# Notebook: an antibody Fv against a DUF1659 domain-containing protein

## The starting pose

The target was a DUF1659 domain-containing protein from Bacillota; the sequence shown may be one domain of it. The binder was an antibody Fv, a heavy-chain and a light-chain variable domain. Residues were numbered sequentially along each chain, not by an antibody scheme.

Target sequence: MPIIANQANSKVKLVLNAGLDVNNKTIMKSKTFANVKSAAQNEDLYNLGVAISDLQEYELANIVRYDEYELLEEI

Starting design: VH: QVQLVQSGAEVRKPGASVTVSCKTSGYTFTSYSIVWVRQAPGQGLEWMGVIDLYDGMKYFAQKFKGRVTLTRDTSTSTVFMELSSLRSDDTAIYYCARGGPYDDDGDLYPGFDFWGQGTLVTVSS VL: DIVMTQSPLSLPVTPGEAASISCRSSQSLLSLFESNYMDWYLQKPGQSPQLLIYLVSNRFTGVPHRFSGSGSGTEFTLKISRVEAEDVGVYYCMQGLVPHTFGQGTKVEIK

Folding the sequences together gives this model.
């Protein structure tokens, strides 16, 4: 029986620079958005992340996409 | 039981600032967000911003960015909204409301399920 | 920003009649996400808003079954199967993507 990958919903994470702590080390914060369509294009997700980032005070450092696959036996 | 209790009515002159407090009880303060919504006399609802209490993240409507400051005091389970550079068209009832819980995997969205009683802010010369 | 447009803006009803309120979004609420983030709120006279429906069709705790929500993408509807006197107030739709935006409101009143 061959094994196939069934793609689940994706997530997008904004990684933000929240400034420095008391020891002058960078504080990084993140915010994750679930229930993203697996077919969503990377450019569209990036643009969404930038638009959301413009509504908050921290500097956007990067945007991370998570894809999830369920491994199943083919019926 | 979940409660959000707001500070009392305020009167200010144009150019001043005002702070409205929102004291919460009956739930885990740091597991939810607090949103701020205002309503001018005879008008509809307008979202102003949100503070996520889990991580302290804040989001603001563009119209209010730069004029609204959201802060919290975890020891008293209280959120504070400061609106600066007040204008006469800032006269409104200001509401706080609880937004959905979060987990490590992303946002859960149950809507704005509990609301404060509202705080009338009047801006007049 | 996503503009939410409600109709009608005023809805006089006789008790026991059905009522229907529509809400249209300027963009699909399903563009990048699998869920329609759409809520309905009721503001009774002199009160704070209260949540009625979340995620299009889910009744919040304690909301009577005469309230139902439906729709997808850009078109959404709130129905009240048999209006009661306590249902008087202003109904707002809201899209739940940041930045959050409300419809203009629909005033339901007894005629």
């Amino acid at each position: 029986m061959p094994i196939i990958a069934n793609q689940a919903n994706s997530k997008v994470k904004l990684v933000l620079n929240a400034g420095l702590d008391v020891n002058n080390k960078t504080i990084m914060k993140s915010k994750t958005f679930a229930n993203v369509k697996s077919a969503a294009q990377n450019e569209d997700l990036y643009n969404l992340g930038v638009a959301i980032s413009d509504l908050q005070e921290y500097e956007l450092a990067n945007i991370v996409r998570y894809d999830e696959y369920e491994l199943l036996e083919e019926i | 039981q979940v409660q959000l209790v707001q500070s009392g009515a305020e009167v200010r002159k144009p150019g001043a600032s005002v702070t409205v407090s929102c004291k919460t009880s009956g739930y885990t303060f740091t597991s939810y967000s607090i949103v701020w919504v205002r309503q001018a006399p005879g008008q509809g609802l307008e979202w102003m911003g949100v503070i996520d209490l889990y991580d302290g993240m804040k989001y603001f409507a563009q119209k209010f960015k730069g004029r609204v400051t959201l802060t919290r005091d975890t020891s008293t389970s209280t959120v504070f909204m400061e609106l600066s550079s007040l204008r006469s068209d800032d006269t409104a009832i200001y509401y706080c409301a609880r937004g959905g819980p979060y987990d490590d995997d992303g946002d859960l969205y149950p809507g704005f399920d509990f609301w404060g009683q509202g705080t009338l802010v009047t801006v007049s010369s | 920003d996503i503009v939410m447009t409600q109709s009608p803006l005023s809805l006089p009803v006789t008790p026991g009649e059905a009522a229907s309120i529509s809400c249209r979004s300027s963009q699909s609420l399903l563009s990048l996400f699998e869920s329609n983030y759409m809520d309905w709120y009721l503001q009774k006279p002199g009160q704070s808003p209260q949540l009625l429906i979340y995620l299009v069709s889910n009744r919040f705790t304690g909301v009577p079954h005469r309230f139902s929500g439906s729709g997808s993408g850009t078109e959404f509807t709130l129905k009240i199967s048999r209006v009661e006197a306590e249902d008087v107030g202003v109904y707002y739709c809201m899209q739940g993507l940041v930045p959050h935006t409300f419809g203009q409101g629909t005033k339901v009143e007894i005629k």

The structures and outcomes below were all computed, not measured: each reported effect rests on how a structure prediction model scored the interface. Whether any of these designs really binds is unknown.

In the starting pose, the heavy chain lay over the target's lysine-bearing strand and the end of a helix. Heavy-chain Asp52 in CDR-H2 formed a salt bridge with target Lys31, and Asp105 in CDR-H3 formed one with target Lys11. In CDR-H2, Met57 packed against target Leu16, Gln56 and Tyr58, while Tyr59 covered target Ile52, Leu55 and Gln56. The light chain gripped the other side. In CDR-L1, Leu32 rested on target Asp44, Leu45 and Leu48, Phe33 on target Val36 and Leu48, and Glu34 on target Asn9 and Lys37. In CDR-L3, Val98 and Pro99 both met target Leu55.

This design was the first template. Each candidate below was compared with the template of its moment.

## CDR-H3 and CDR-L3

There was reason to expect that isoleucine in place of heavy-chain Gly106 (CDR-H3), with glycine in place of light-chain Pro99 (CDR-L3), would make binding to the target far stronger. The contacts did not explain so large a predicted gain. Gly106 had only grazed target Thr32 and Ala34, and Ile106 held no steady contact at all. Gly99 kept a faint touch on target Leu55, where Pro99 had packed. Elsewhere, light-chain Leu29 gained packing on target Leu48, but Tyr59 lost target Ile52. The two replacements were not separated, so neither could be credited. Both were carried into the new template.

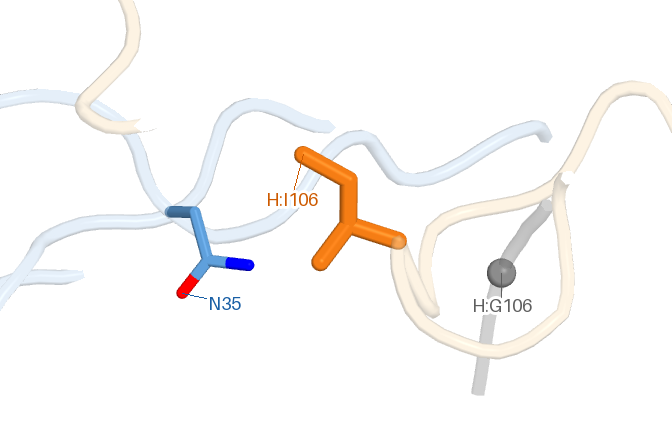
Isoleucine in place of heavy-chain Gly106, near target Asn35, with the old binder laid onto the new pose; the old side chain is gray, the new one orange and the target's residues blue. Each close-up shows one of several predicted models, with close polar atoms joined by dashes; some don't hold up in repeat predictions, and the text doesn't count them.

## CDR-H2 and the light-chain loops

Evaluated next were lysine in place of heavy-chain Tyr59 (CDR-H2) and glutamine in place of light-chain Leu32 (CDR-L1). This candidate was predicted to bind far more weakly than the template. Tyr59 had packed on target Leu55 and Gln56; Leu32 had packed on target Asp44 and Leu48 and paired backbone to backbone with target Lys37. Neither new side chain could be placed reliably, so its contacts could not be read. A likely reason is that both replacements put polar groups where greasy surface had been buried. The template stood.

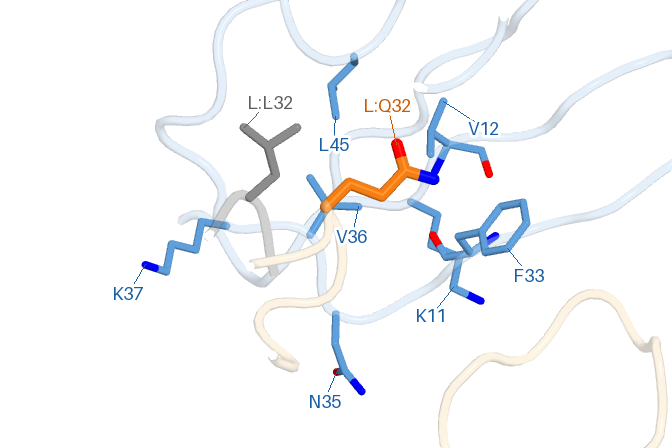
Glutamine in place of light-chain Leu32, laid onto the earlier design's pose, with target Lys37, Leu45 and neighboring residues drawn.

The next candidate, carrying aspartate in place of light-chain Ser31 (CDR-L1) and methionine in place of light-chain Val98 (CDR-L3), was predicted to underperform the template in binding the target. The backbone of Ser31 had hydrogen-bonded to target Lys37; Asp31 only brushed that lysine. Met98 shifted from target Ala51 to target Leu48, while Leu29 lost its own hold on Leu48. The missing backbone bond may have contributed, though the pair was not separated. Neither replacement was kept.

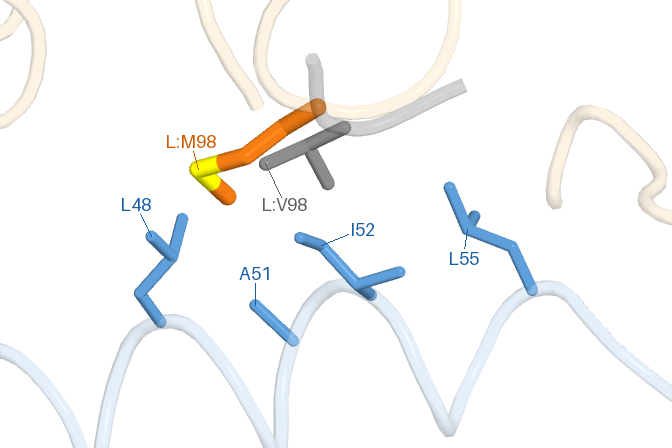
Methionine in place of light-chain Val98, with target Leu48, Ala51, Ile52 and Leu55 drawn.

There was reason to expect that glutamine in place of heavy-chain Lys58 and threonine in place of heavy-chain Tyr59, neighbors in CDR-H2, would make binding to the target weaker. Lys58 had made only loose contact with target Leu55, Gln56 and Glu57, and Gln58 kept just the touch on Gln56. Thr59 still packed on target Leu55 and Gln56, but nearby Met57 lost target Lys29 and Gln56. Threonine is much smaller than tyrosine and probably covered less of this surface. The template was unchanged.

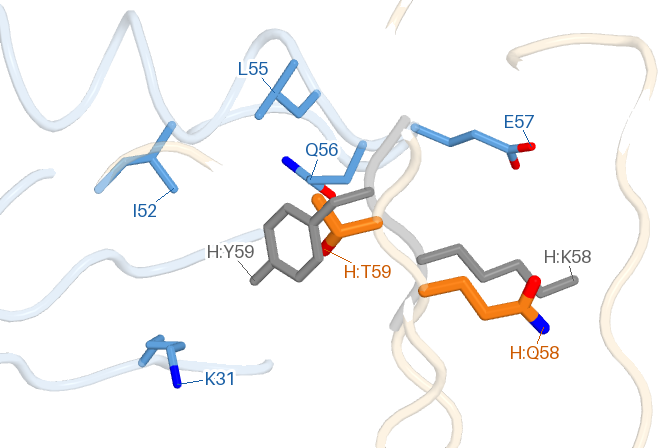
Glutamine in place of heavy-chain Lys58 and threonine in place of heavy-chain Tyr59, with target Lys31, Ile52, Leu55, Gln56 and Glu57 drawn.

Evaluated next were aspartate in place of light-chain Glu34 (CDR-L1) and alanine in place of light-chain Val98 (CDR-L3). This candidate was predicted to bind far more weakly than the template. Glu34 had packed on target Lys37 and paired backbone to backbone with target Asn35, while Val98 had packed on target Ala51. Both new side chains were modelled too uncertainly for their contacts to be trusted. Each was shorter than the one it replaced, so lost reach is a plausible cause. Neither went forward.

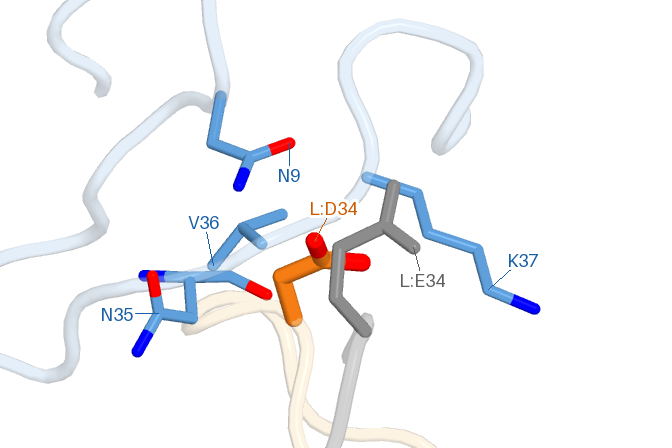
Aspartate in place of light-chain Glu34, laid onto the earlier design's pose, with target Asn9, Asn35, Val36 and Lys37 drawn.

The next candidate, carrying tryptophan in place of heavy-chain Tyr54 (CDR-H2) and tryptophan in place of light-chain Gly99 (CDR-L3), was predicted to fall far short of the template in binding the target. Tyr54 had held no steady contact, and Trp54 only skimmed target Lys31. Trp99 packed on target Ile52 and Leu55, where Gly99 had barely reached Leu55. Against that, heavy-chain Asp55 lost its salt bridge with target Lys31, and Met57 lost target Gln56. The added bulk may have disturbed these neighbors, but which tryptophan mattered more was unresolved. The template remained.

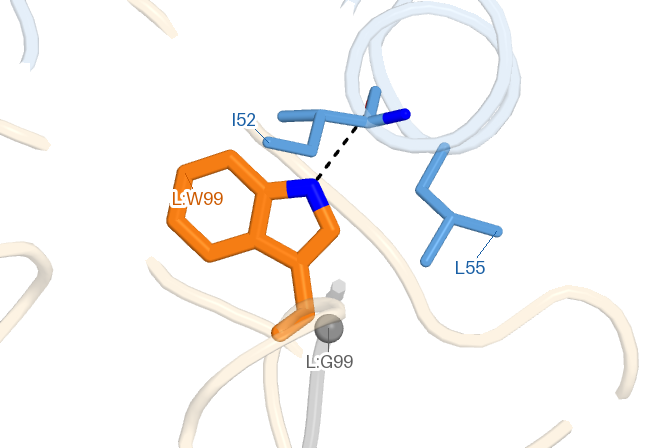
Tryptophan in place of light-chain Gly99, with target Ile52 and Leu55 drawn.

## CDR-H3, CDR-H2 and CDR-L1

There was reason to expect that glutamate in place of heavy-chain Asp104 and glutamate in place of heavy-chain Ile106, both in CDR-H3, would make binding to the target neither stronger nor weaker. Asp104 and Glu104 both only grazed target Thr32, and neither Ile106 nor Glu106 held a steady contact. So little contact probably left little to change. Without a predicted gain, the template stayed as it was.

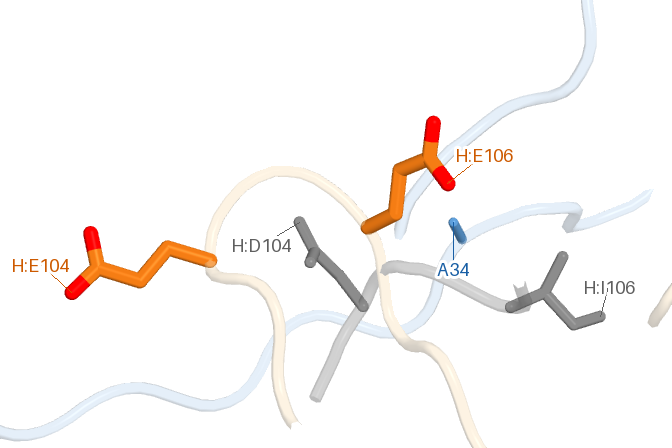
Glutamate in place of heavy-chain Asp104 and of heavy-chain Ile106, with target Ala34 drawn and the old binder laid onto the new pose.

Evaluated next were valine in place of heavy-chain Tyr59 (CDR-H2) and alanine in place of light-chain Glu34 (CDR-L1). This candidate was predicted to bind more weakly than the template. Val59 still packed on target Leu55 and Gln56. Ala34 kept the backbone pairing with target Asn35 but no longer covered target Lys37. Heavy-chain Asp55 lost both its backbone hydrogen bond to target Lys29 and its salt bridge with target Lys31. Those lost polar ties may explain the result, though not which replacement caused it. Both were dropped.

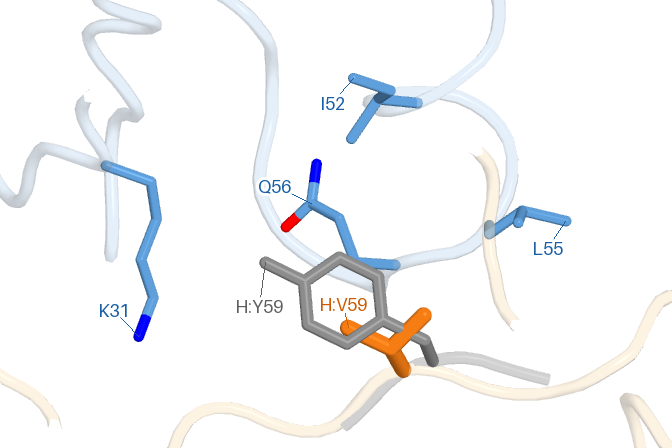
Valine in place of heavy-chain Tyr59, with target Lys31, Ile52, Leu55 and Gln56 drawn.

The next candidate, carrying aspartate in place of heavy-chain Met57 (CDR-H2) and tryptophan in place of heavy-chain Tyr102 (CDR-H3), was predicted to underperform the template in binding the target. Met57 had packed on target Leu16, Lys29, Gln56 and Tyr58. Asp57 instead formed salt bridges with target Lys29 and Lys31. Trp102 kept Tyr102's packing on target Phe33 but lost its backbone hydrogen bond to Lys31. The new charge pairs perhaps did not repay the lost packing on Leu16 and Tyr58. The template held.

There was reason to expect that tryptophan in place of heavy-chain Asp103 (CDR-H3) and tyrosine in place of light-chain Phe33 (CDR-L1) would make binding to the target weaker. Asp103 had only touched target Thr32, whereas Trp103 packed on target Phe33. Light-chain Tyr33 kept target Val36 and Leu48 but lost target Phe33 and Ala34. Heavy-chain Asp55 also lost its backbone bond to target Lys29. Tyrosine's polar hydroxyl may have suited the greasy patch less well than phenylalanine, but the pair was not separated. Neither was adopted.

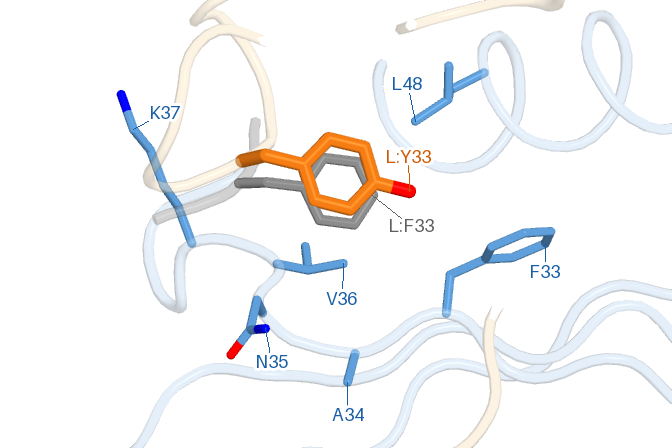
Tyrosine in place of light-chain Phe33, with target Phe33, Ala34, Asn35, Val36, Lys37 and Leu48 drawn.

## CDR-L3 and its neighbors

Evaluated next were phenylalanine in place of heavy-chain Tyr59 (CDR-H2) and leucine in place of light-chain Val98 (CDR-L3). This candidate was predicted to bind more strongly than the template. Phe59 kept Tyr59's packing on target Leu55 and Gln56 and added target Lys31. Leu98 kept target Ala51 and added target Ile52. Some contacts were lost, including Asp55's backbone bond to target Lys29. Both new side chains were greasier than the old, which probably suited the nonpolar parts of this surface. The replacements came together and entered the template together.

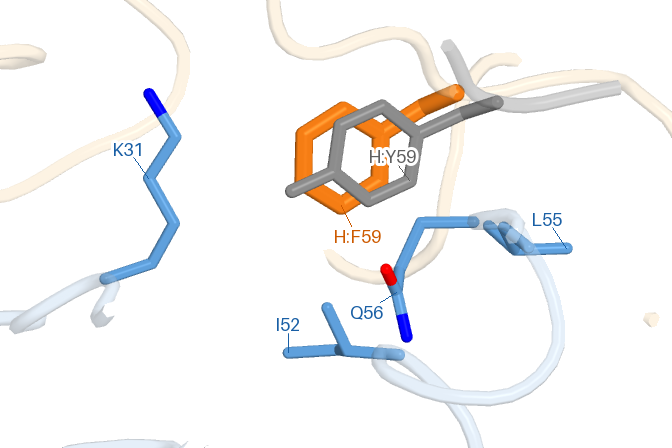
Phenylalanine in place of heavy-chain Tyr59, with target Lys31, Ile52, Leu55 and Gln56 drawn.

The next candidate, carrying tyrosine in place of light-chain Phe33 (CDR-L1) and tyrosine in place of light-chain Gly99 (CDR-L3), was predicted to underperform the template in binding the target. Light-chain Tyr33 kept target Ala34, Val36 and Leu48 and gained Asn35, but lost target Phe33. Tyr99 packed on target Phe33, Ile52 and Leu55, far more than Gly99 had reached. The contacts therefore did not explain the predicted loss. The template went on unaltered.

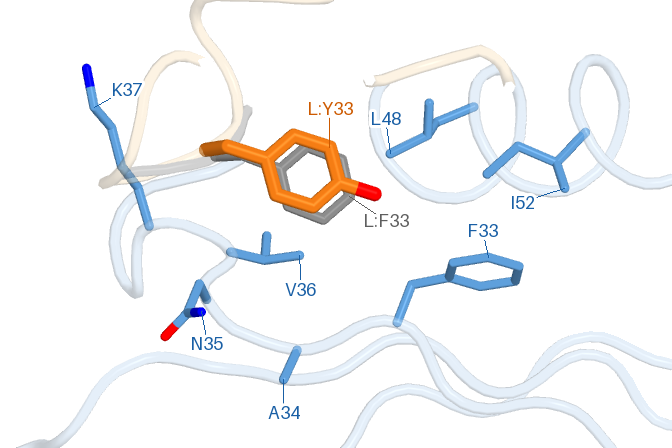
Tyrosine in place of light-chain Phe33, with target Phe33, Ala34, Asn35, Val36, Lys37, Leu48 and Ile52 drawn.

There was reason to expect that leucine in place of light-chain Phe33 (CDR-L1) and arginine in place of light-chain Leu98 (CDR-L3) would make binding to the target far weaker. Phe33 had packed on target Phe33, Ala34, Val36 and Leu48, and Leu98 on target Ala51 and Ile52. Neither replacement was placed with any certainty, so the new contacts stayed unknown. Arginine's charge was probably a poor match for the nonpolar Ala51 and Ile52, though leucine's share could not be ruled out. Both were rejected.

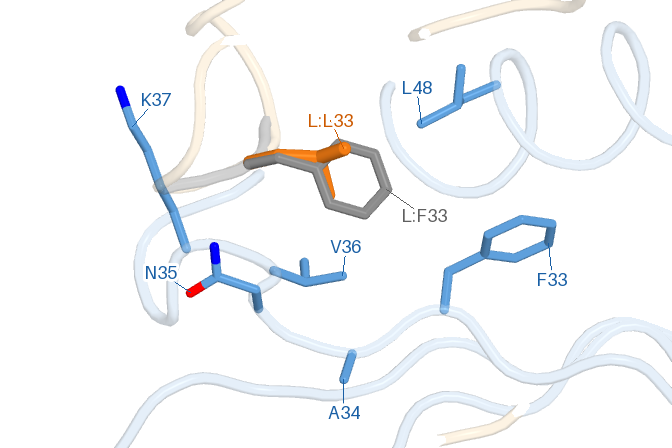
Leucine in place of light-chain Phe33, with target Phe33, Ala34, Asn35, Val36, Lys37 and Leu48 drawn.

## The lysine strand and CDR-L1

Evaluated next were glycine in place of heavy-chain Tyr54 and tyrosine in place of heavy-chain Asp55, adjacent in CDR-H2. This candidate was predicted to bind far more weakly than the template. Neither Tyr54 nor Gly54 held a steady contact. Asp55 had formed a salt bridge with target Lys31, while Tyr55 packed on target Lys29 instead. Losing a negative charge beside two lysines is the likelier cause, although the glycine was never tested alone. The template was kept.

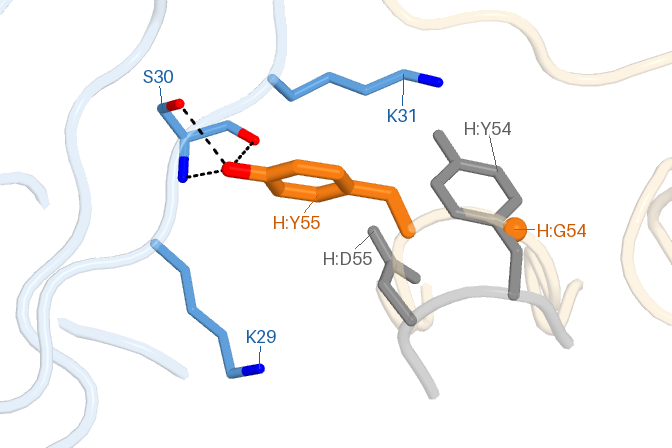
Glycine in place of heavy-chain Tyr54 and tyrosine in place of heavy-chain Asp55, with target Lys29, Ser30 and Lys31 drawn.

The next candidate, carrying histidine in place of light-chain Glu34 (CDR-L1) and tyrosine in place of light-chain Leu98 (CDR-L3), was predicted to underperform the template in binding the target. His34 kept the backbone pairing with target Asn35 and the packing on Asn35 and Lys37, and it gained a hydrogen bond to target Asn9. Tyr98 left target Ala51 and Ile52 for target Leu48. That lost packing may have contributed, but the two effects were not separated. Neither passed into the template.

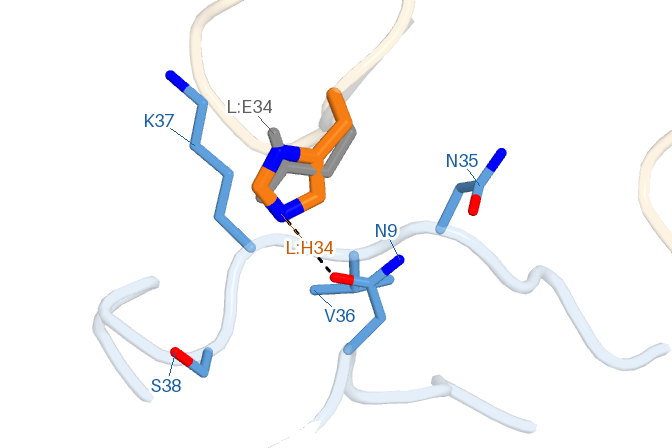
Histidine in place of light-chain Glu34, with target Asn9, Asn35, Val36, Lys37 and Ser38 drawn.

There was reason to expect that leucine in place of heavy-chain Asp104 (CDR-H3) and tyrosine in place of light-chain Leu32 (CDR-L1) would make binding to the target neither stronger nor weaker. The side chain of Asp104 had hydrogen-bonded to the backbone of target Ala34; Leu104 packed on target Phe33 instead. Tyr32 kept the backbone pairing with target Lys37 and the packing on target Asp44, Leu45 and Leu48, losing only Ala40. The largely preserved CDR-L1 contacts fit an even result. The template did not change.

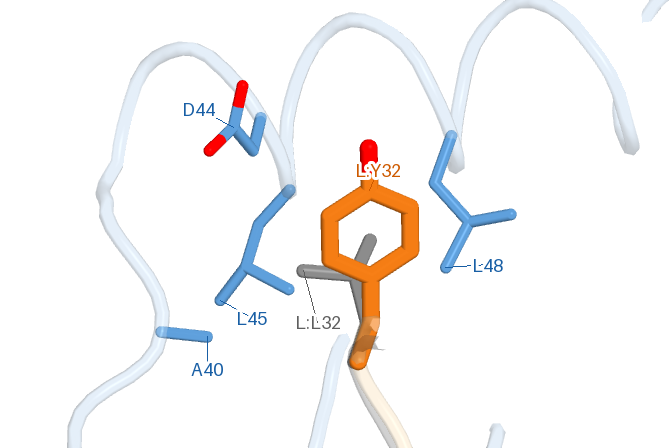
Tyrosine in place of light-chain Leu32, with target Ala40, Asp44, Leu45 and Leu48 drawn.

## CDR-H2 and CDR-L3 around target Leu55

Evaluated next were threonine in place of heavy-chain Lys58 and tyrosine in place of heavy-chain Phe59, both in CDR-H2. This candidate was predicted to bind far more weakly than the template. Thr58 kept loose touches on target Gln56 and Glu57 but lost Leu55. Tyr59 packed on the same target residues as Phe59: Lys31, Leu55 and Gln56. Heavy-chain Gln62 lost its packing on target Leu55. These modest shifts did not account for so large a predicted drop. Neither replacement was carried on.

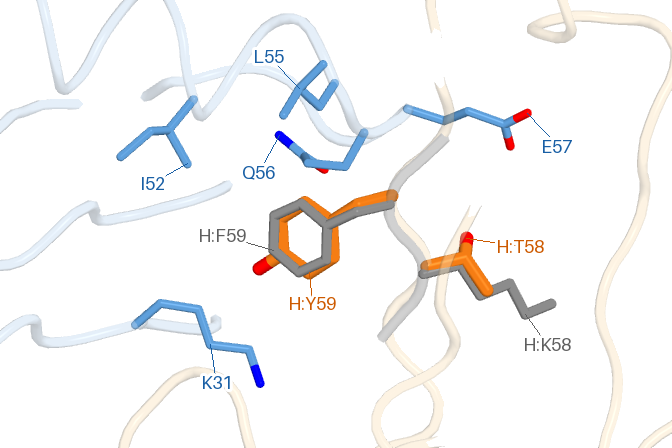
Threonine in place of heavy-chain Lys58 and tyrosine in place of heavy-chain Phe59, with target Lys31, Ile52, Leu55, Gln56 and Glu57 drawn.

The next candidate, carrying leucine in place of heavy-chain Met57 (CDR-H2) and proline in place of light-chain Gly99 (CDR-L3), was predicted to outperform the template in binding the target. Leu57 packed on the same target residues as Met57: Leu16, Lys29, Lys31 and Tyr58. Pro99 packed on target Leu55, which Gly99 had scarcely reached. Phe59 gained target Ile52, and light-chain Ser35 and Tyr37 each gained a hydrogen bond to target Asn35, while Leu98 lost Ala51 and Ile52. Proline's extra nonpolar surface may have helped, but leucine was not tested apart from it. Both joined the template.

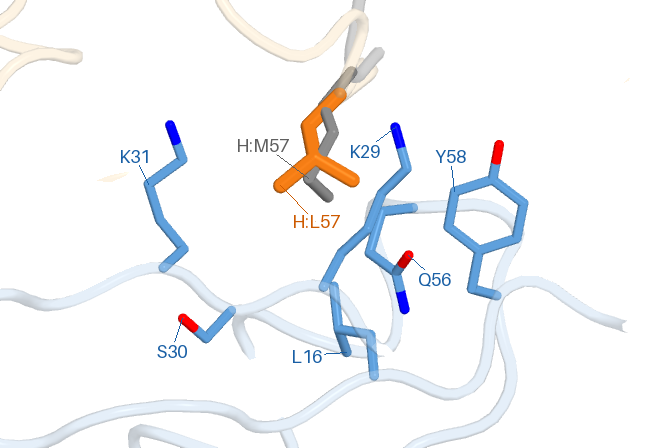
Leucine in place of heavy-chain Met57, with target Leu16, Lys29, Ser30, Lys31, Gln56 and Tyr58 drawn.

This last template was the overall best, predicted to bind far more strongly than the starting design. It differed from the start by heavy-chain Leu57, Phe59 and Ile106 and light-chain Leu98; light-chain Pro99 was back to its original identity.

Final design: VH: QVQLVQSGAEVRKPGASVTVSCKTSGYTFTSYSIVWVRQAPGQGLEWMGVIDLYDGLKFFAQKFKGRVTLTRDTSTSTVFMELSSLRSDDTAIYYCARGGPYDDDIDLYPGFDFWGQGTLVTVSS VL: DIVMTQSPLSLPVTPGEAASISCRSSQSLLSLFESNYMDWYLQKPGQSPQLLIYLVSNRFTGVPHRFSGSGSGTEFTLKISRVEAEDVGVYYCMQGLLPHTFGQGTKVEIK

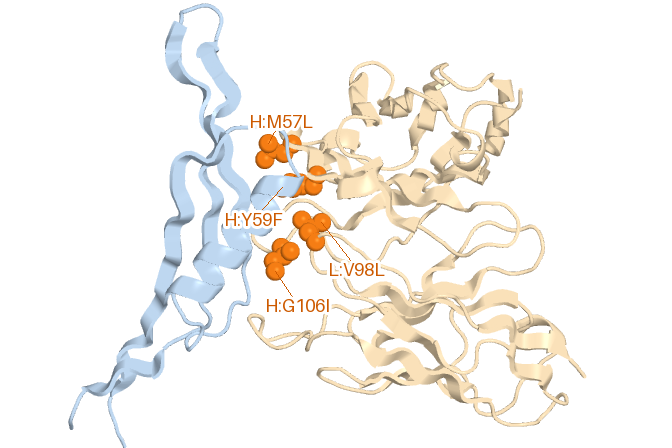
The whole final complex, with the target in pale blue, the binder in pale orange and the side chains that differ from the start as orange spheres.

## What this target wants from a binder

The predictions favored negative charge facing the lysine strand and nonpolar side chains around it. Heavy-chain Asp52 and Asp55 both paired with target Lys31 in the final pose. Asp52 was never varied; tyrosine at 55 came with a large predicted loss, though alongside a second edit.

At heavy-chain 59, phenylalanine was favored over target Ile52, Leu55 and Gln56. Lysine, threonine, valine and a return to tyrosine all appeared in weaker candidates, always with a partner edit. At heavy-chain 57, a nonpolar side chain was favored: leucine appeared in a gain, and aspartate in a loss despite its new salt bridges.

On the light chain, Phe33 was best left alone, since tyrosine and leucine there both accompanied losses. Glu34 likewise outlasted aspartate, alanine and histidine. Position 32 called for a side chain that can pack on target Leu45 and Leu48: leucine and tyrosine served, while glutamine was in a much weaker candidate. Position 98 favored leucine over smaller, charged or aromatic choices. Position 99 favored compact proline; tryptophan and tyrosine made more contacts there, yet came with losses.

Heavy-chain 104 looked tolerant. Isoleucine at 106 arrived with a large gain, but glutamate later did as well, so its role stays unclear. Things to avoid were polar or charged groups on the nonpolar patches, loss of acid beside the lysines, and bulk added merely to raise contact. Nearly every lesson here comes from paired edits, so single replacements would be the natural way to test them.